Mutations in a minibinder against an Actinomycetes single-stranded DNA-binding protein

The target was single-stranded DNA-binding protein from Actinomycetes.

Target sequence: MAGETVITIAGNLVDDPELRFTPAGAAVARFRVASTPRTFDRQTNEWRDGEPLFLNCSAWRRLAENTAESLTRGTRVIVTGRLKQRTYDDREGNKRTAYELDAEEIGPSLKSATATVTKNGRNNAQQPTHEPATDPWANSLQQPQYAAEPPF

Starting minibinder: DFREQIQILRNEFEEVVSNGGFSREEKREQAKRIQRLLRILKRQLRRKLRSGVSEEEREEIKRLIRDIDWLKKQVKKFLEKIDEAEEEEQ

Computed backbone of the complex, before any changes:
Amino acid sequence: MAGETVITIAGNLVDDPELRFTPAGAAVARFRVASTPRTFDRQTNEWRDGEPLFLNCSAWRRLAENTAESLTRGTRVIVTGRLKQRTYDDREGNKRTAYELDAEEIGPSLKSATATVTKNGRNNAQQPTHEPATDPWANSLQQPQYAAEPPF
Amino acid sequence: DFREQIQILRNEFEEVVSNGGFSREEKREQAKRIQRLLRILKRQLRRKLRSGVSEEEREEIKRLIRDIDWLKKQVKKFLEKIDEAEEEEQ
């Protein structure tokens, strides 16, 4: 059976991402997301936390490096990736199931925070030379007859 | 573990320095990346130090931090050489 299960989860990082490198030099970041639903408690007139969903996540290469640099414990994130399941025997011989999200995209949630975006460095910081805005239609006297369009 | 991680980054830096196939801009980008990664590794080591470790572990972590700081200096010097070469070209 083929097909990957793609999901999106939003939640808070349980701890700072942990960055490691394989012997071949590939970066991998591991982190855990807690998605905690909230329910309104009418007796106290306050919101209360429900049972959290924890999901272990991994990111690779440039995404891993950026994740480890940019995100810390408690940051709310949105992660989209491929959900994988594996079964293993624990120390007592019982079958256990573990889920892991192989992240494709990660971003900070802007629901209650702001962010400053810095692009990774590139050589050729010069902009390509685009032609100057020499527009042969720059005659301001040409406009549709009697038709008025709203300003954008 | 961390010793191996630091050695990987050191090897990558040596490759950046010695690889004639990289343009000056590619060398700058890779050196800056390595600089950021060294900062991240140092932060991870400092967190581990704060978490309460044995005296033996504490001494090892301090040695690793010194190794990271030394390598960060080499990367900084390399970046300065690149900047100097670019300025003379202009």

All structures and binding effects described here were computed, and none were measured.

The first variant, p.Ile40Glu, replaced an isoleucine in the binder's second helix that rested against target Leu19, Ala68 and Glu69. It was expected to weaken the complex greatly, and the starting sequence remained the working design. No reliable binding position emerged. Glutamate probably suited this spot poorly, bringing a charge against nonpolar side chains and next to the like-charged Glu69.

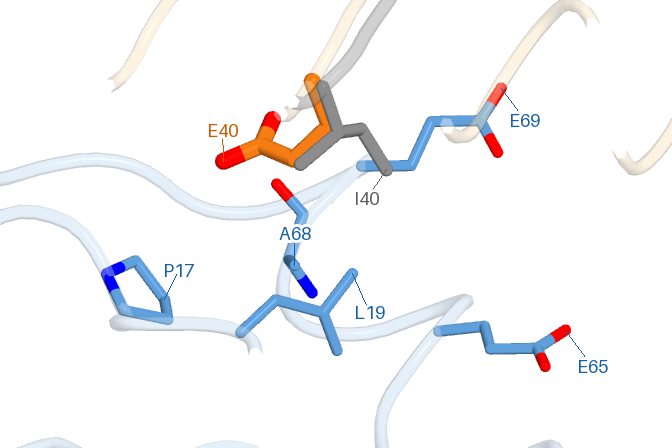
p.Ile40Glu near target Leu19, Ala68 and Glu69, with the old side chain gray, the new one orange and target residues blue. These views use one predicted model apiece and draw its polar contacts as dashes; the discussion ignores those that don't recur across predictions.

In p.Gln5Asp, the original first-helix glutamine lay against target Arg20 and Phe21 and hydrogen-bonded to the Phe21 backbone. Predicted binding was far stronger, and this variant became the working design. Aspartate kept those contacts and added a salt bridge to Arg20, the likely source of the gain. Binder Asp1 also gained a backbone hydrogen bond with Arg20, and binder Gln44 settled against target Leu19.

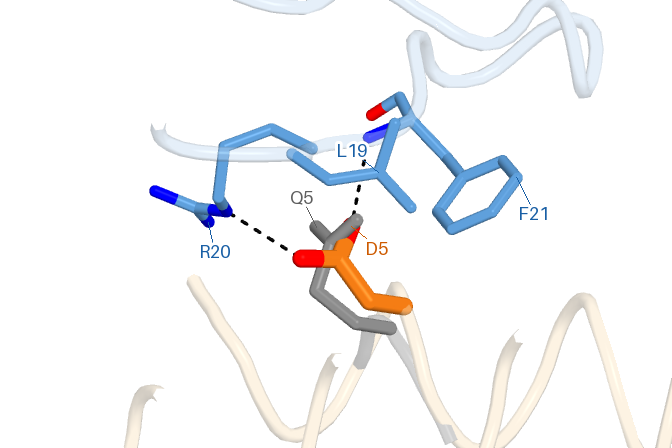
p.Gln5Asp beside target Leu19, Arg20 and Phe21.

Next, p.Asp5Val/p.Gln30Asn changed that aspartate along with a second-helix glutamine that had no steady target contact. The pair came out far behind the working design in the predictions. Val5 touched only target Phe21, Asn30 stayed clear, and the binder lost its Asp1 hydrogen bond to Arg20 and its Leu41 contact with Phe21. Valine's inability to form a salt bridge or side-chain hydrogen bond was a plausible cause, though the mutations were not separated.

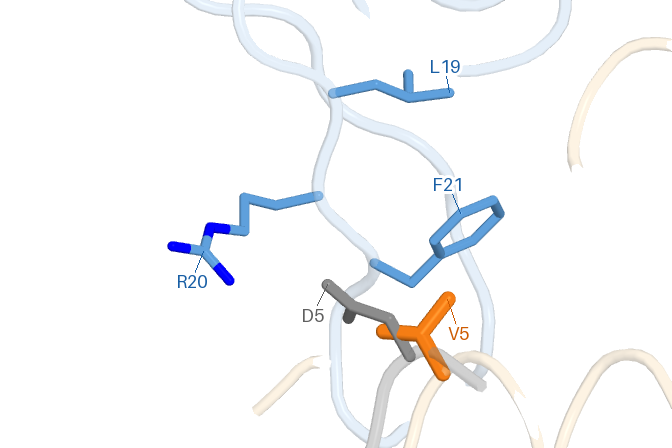
p.Asp5Val beside target Leu19, Arg20 and Phe21.

The mutation p.Glu29Asp shortened a second-helix side chain that leaned on target Gly121. The computed binding call was about unchanged, and Glu29 stayed. Aspartate only grazed target Asn123, suggesting that the contact with this loop contributed little.

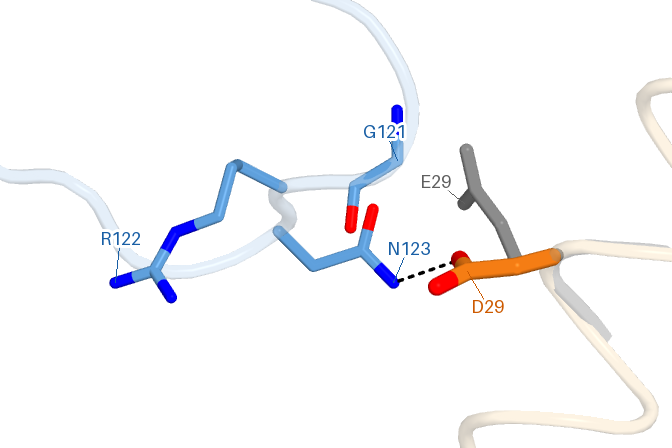
p.Glu29Asp near target Gly121, Arg122 and Asn123.

Both sites in p.Leu37Lys/p.Arg47Tyr were on the second helix: Leu37 touched target Phe21 and Glu65, while Arg47 formed salt bridges with target Asp15 and Asp16. The target was predicted to be held far more weakly, so neither was kept. Lys37 retained its neighbors and gained a salt bridge to Glu65, but Tyr47 had no lasting contact. Losing the charge pairing at 47, placing a charge beside Phe21, or both could have been responsible.

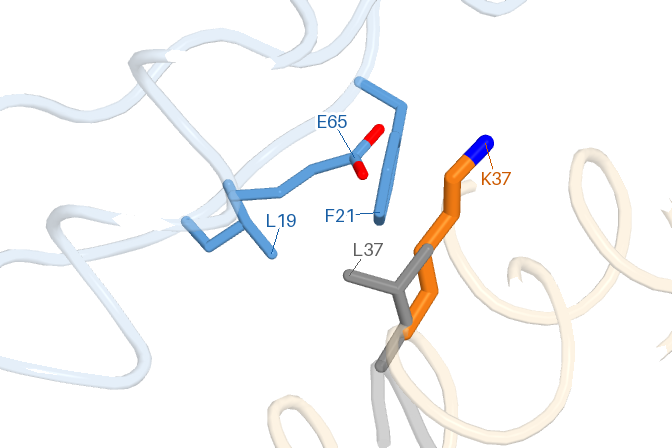
p.Leu37Lys near target Leu19, Phe21 and Glu65.

With p.Asp5Phe/p.Leu37Phe, aromatic rings replaced the aspartate that bound target Arg20 and Phe21 and the leucine that touched Phe21 and Glu65. The binder's modelled hold loosened greatly, and the variant was dropped. It could not be placed on the target with confidence. Phe5 could not reproduce the polar bonds of aspartate, and either ring may have crowded Phe21.

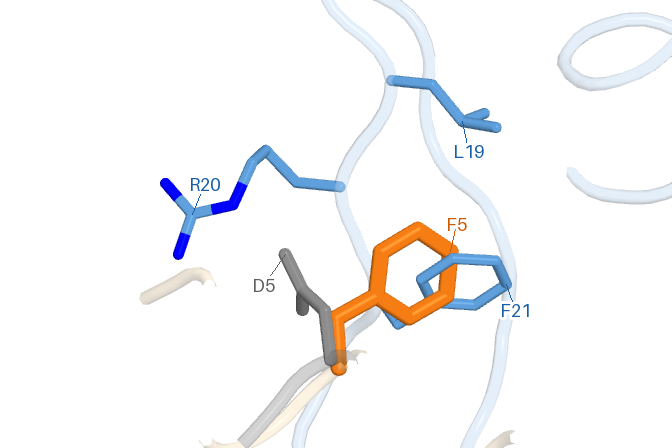
p.Asp5Phe, overlaid on the earlier design's pose, near target Leu19, Arg20 and Phe21.

The variant p.Arg33Lys altered a second-helix arginine that lay along target Glu65 and formed a salt bridge with it, close to the like-charged target Arg62. It was expected to weaken the complex and was set aside. Lysine kept the salt bridge but not the close fit, and binder Glu29 lost touch with target Gly121. Arginine's broad, flat end probably offered something that charge alone did not.

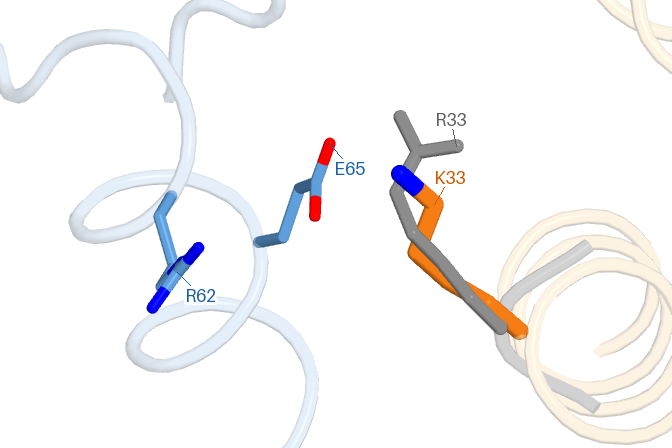
p.Arg33Lys near target Arg62 and Glu65.

For p.Glu26Asp, at a second-helix position without steady target contact, expected binding was on par with the working design, which stood. Aspartate made no lasting contact either, so the shortening apparently went unfelt.

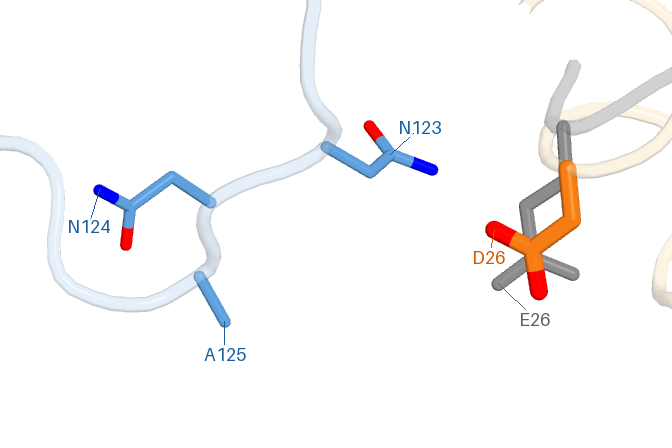
p.Glu26Asp with target Asn123, Asn124 and Ala125.

In p.Phe2Tyr/p.Arg47Lys, the first-helix phenylalanine had rested on target Arg20, and the arginine had paired with target Asp15 and Asp16. This variant was predicted to come out ahead and became the working design. Tyr2 stayed on Arg20 and added a hydrogen bond to target Glu18, while Lys47 preserved the salt bridges. Tyrosine's hydroxyl offered a reasonable explanation, but neither mutation was tried alone.

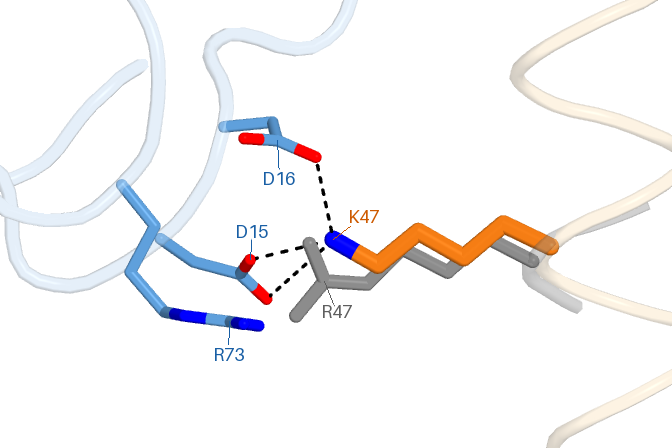
p.Arg47Lys near target Asp15, Asp16 and Arg73.

The pair p.Arg24Leu/p.Lys81Thr removed positive charges from the second and third helices, at sites with no persistent target contact. The computed call was essentially unchanged, and the pair was not adopted. The binder shifted on the target, but neither new residue engaged it.

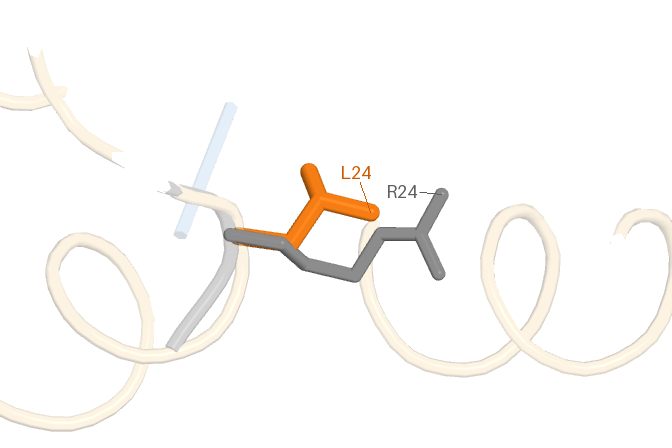
p.Arg24Leu, with the old binder overlaid on the new pose and no target residue near enough to draw.

Next, p.Asp67Asn neutralized a third-helix residue that had no stable contact with the target. The target was predicted to be held about as tightly, and Asp67 stayed. The pose moved, yet asparagine also found no partner, so this charge seemed unimportant.

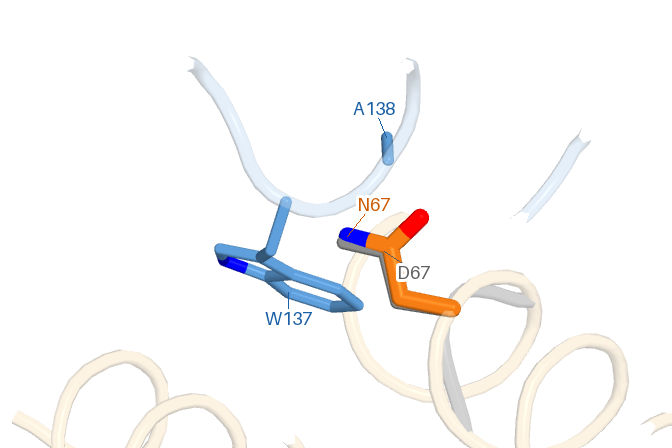
p.Asp67Asn, with the old binder overlaid on the new pose, near target Trp137 and Ala138.

The mutation p.Glu29Asp was then applied to the current working design, where Glu29 still touched target Gly121. The modelled hold was much the same, and the mutation was left out. Aspartate brushed target Gly121, Arg122 and Asn123, while binder Phe22 met target Asn124. Contacts with this loop appeared interchangeable.

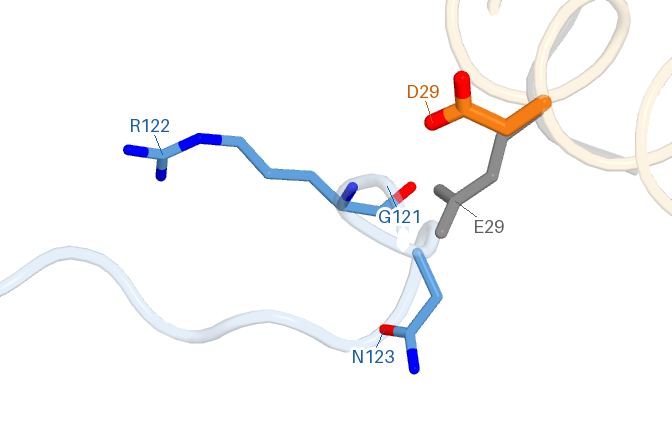
p.Glu29Asp alongside target Gly121, Arg122 and Asn123.

The variant p.Asp1Ser/p.Gln7Met changed the N-terminal residue, which had a backbone hydrogen bond with target Arg20, and a first-helix glutamine without steady contact. It was expected to leave the complex about as strong and was not retained. Ser1 kept the bond, presumably because a backbone interaction needed no particular side chain, and Met7 stayed off the interface.

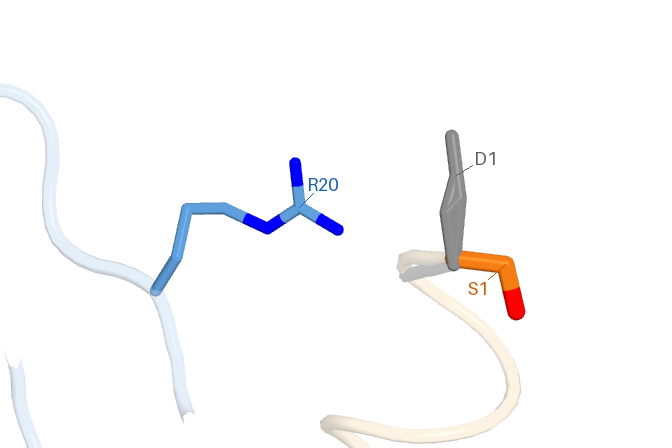
p.Asp1Ser beside target Arg20, with the old binder overlaid on the new pose.

For p.Arg24Leu/p.Asp67Asn, which combined mutations at sites lacking steady target contact, expected binding matched the working design, and neither was carried forward. The binder shifted and Asn67 skimmed target Pro150, evidently too lightly to matter. Leu24 remained unengaged.

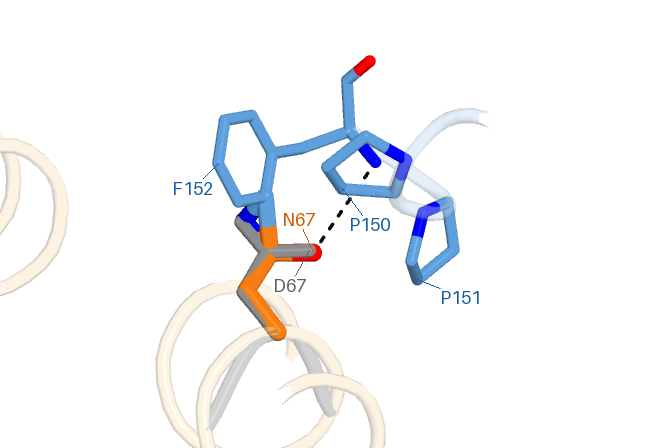
p.Asp67Asn, with the old binder overlaid on the new pose, near target Pro150, Pro151 and Phe152.

The mutation p.Glu15Gln removed a first-helix charge that had no regular partner on the target. It came out level in the predictions, so Glu15 remained. Glutamine found no partner either. Binder Ile8 lost contact with target Phe21, apparently at little cost.

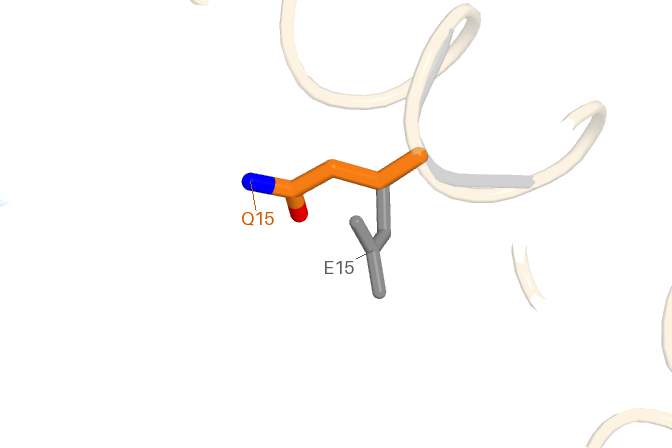
p.Glu15Gln, with the old binder overlaid on the new pose and no target residue within drawing range.

In p.Asp1Ser/p.Lys27Tyr, Asp1 had the backbone bond with target Arg20, while second-helix Lys27 had no steady contact. The computed call was again about unchanged, and the working design stood. Ser1 preserved the bond and Tyr27 did not engage the target, which likely explained the tie.

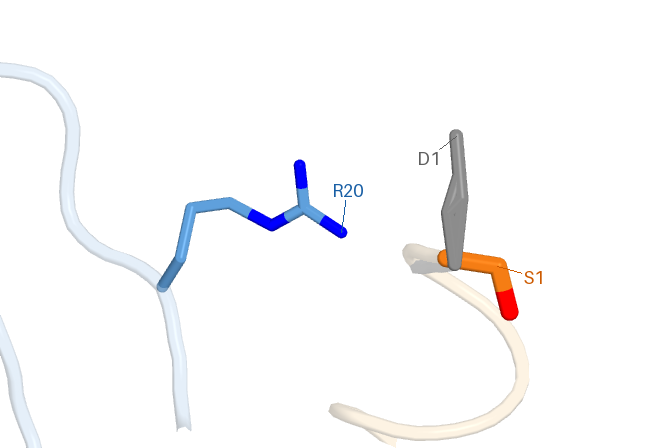
p.Asp1Ser next to target Arg20.

Then p.Arg24Leu was tried alone, replacing an arginine that lay off the interface. The target was predicted to be held equally well, and Arg24 was kept. Leucine made no steady contact, consistent with the paired variants at this site.

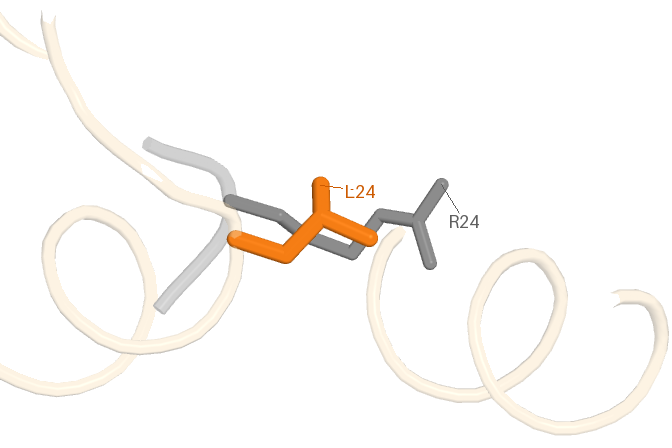
p.Arg24Leu, with no target residue close enough to show.

With p.Leu9Tyr, a larger aromatic side chain replaced a first-helix leucine that sat against target Phe21. The modelled hold loosened sharply, and the variant was discarded. Tyrosine still touched Phe21, but the binder moved: its Ile8 left target Gly25, Leu41 left Phe21, and Arg33 no longer lay closely along Glu65. The ring was probably too bulky for this space and displaced the neighboring contacts.

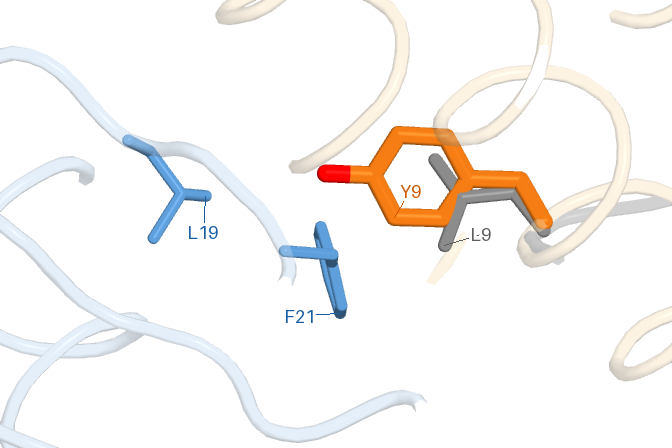
p.Leu9Tyr near target Leu19 and Phe21, with the old binder overlaid on the new pose.

The best design overall carried p.Phe2Tyr/p.Gln5Asp/p.Arg47Lys. Its interface was modelled confidently, and its predicted binding was far stronger than that of the starting sequence.

Final minibinder: DYREDIQILRNEFEEVVSNGGFSREEKREQAKRIQRLLRILKRQLRKKLRSGVSEEEREEIKRLIRDIDWLKKQVKKFLEKIDEAEEEEQ

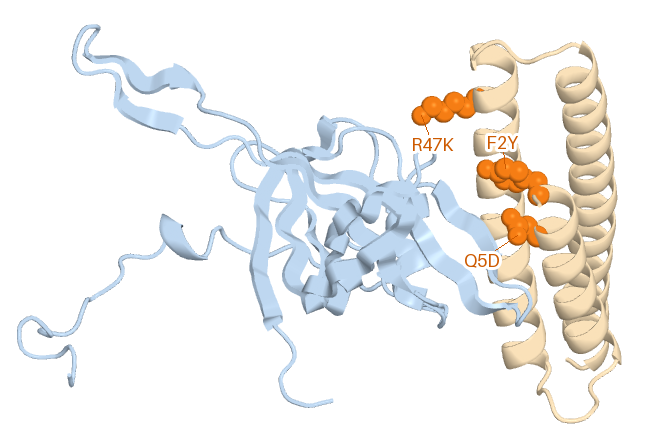
The final complex, with the target pale blue, the binder pale orange and side chains differing from the start as orange spheres.

The predictions favored a binder that gripped the target's Glu18 to Phe21 strand and the helix bearing Glu65 to Glu69. Aspartate at binder position 5 gave the clearest gain, pairing with target Arg20 while hydrogen-bonding to the Phe21 backbone. Tyrosine at 2, reaching target Glu18, was favored together with lysine at 47. Aliphatic side chains formed the center: binder Ile8, Leu9 and Leu41 around target Phe21, Leu37 against Glu65, and Ile40 against Leu19 and Ala68.

Positive binder residues met the target's acidic groups, with Arg33 (preferred over lysine) at Glu65, Arg36 at Glu69, and Lys47 at Asp15 and Asp16. Binder Arg43 and Gln44 bonded to the backbones of target Ala68 and Leu19, though these residues, like Ile8, Arg36 and Leu41, were never varied.

The predictions argued against a negative charge at binder position 40 and a bulky ring at 9. Less certainly, since they came from paired mutations, they also disfavored nonpolar residues at 5, lysine or phenylalanine at 37, and loss of the positive charge at 47. The mutations tried at 1, at 29 and away from the interface made little predicted difference.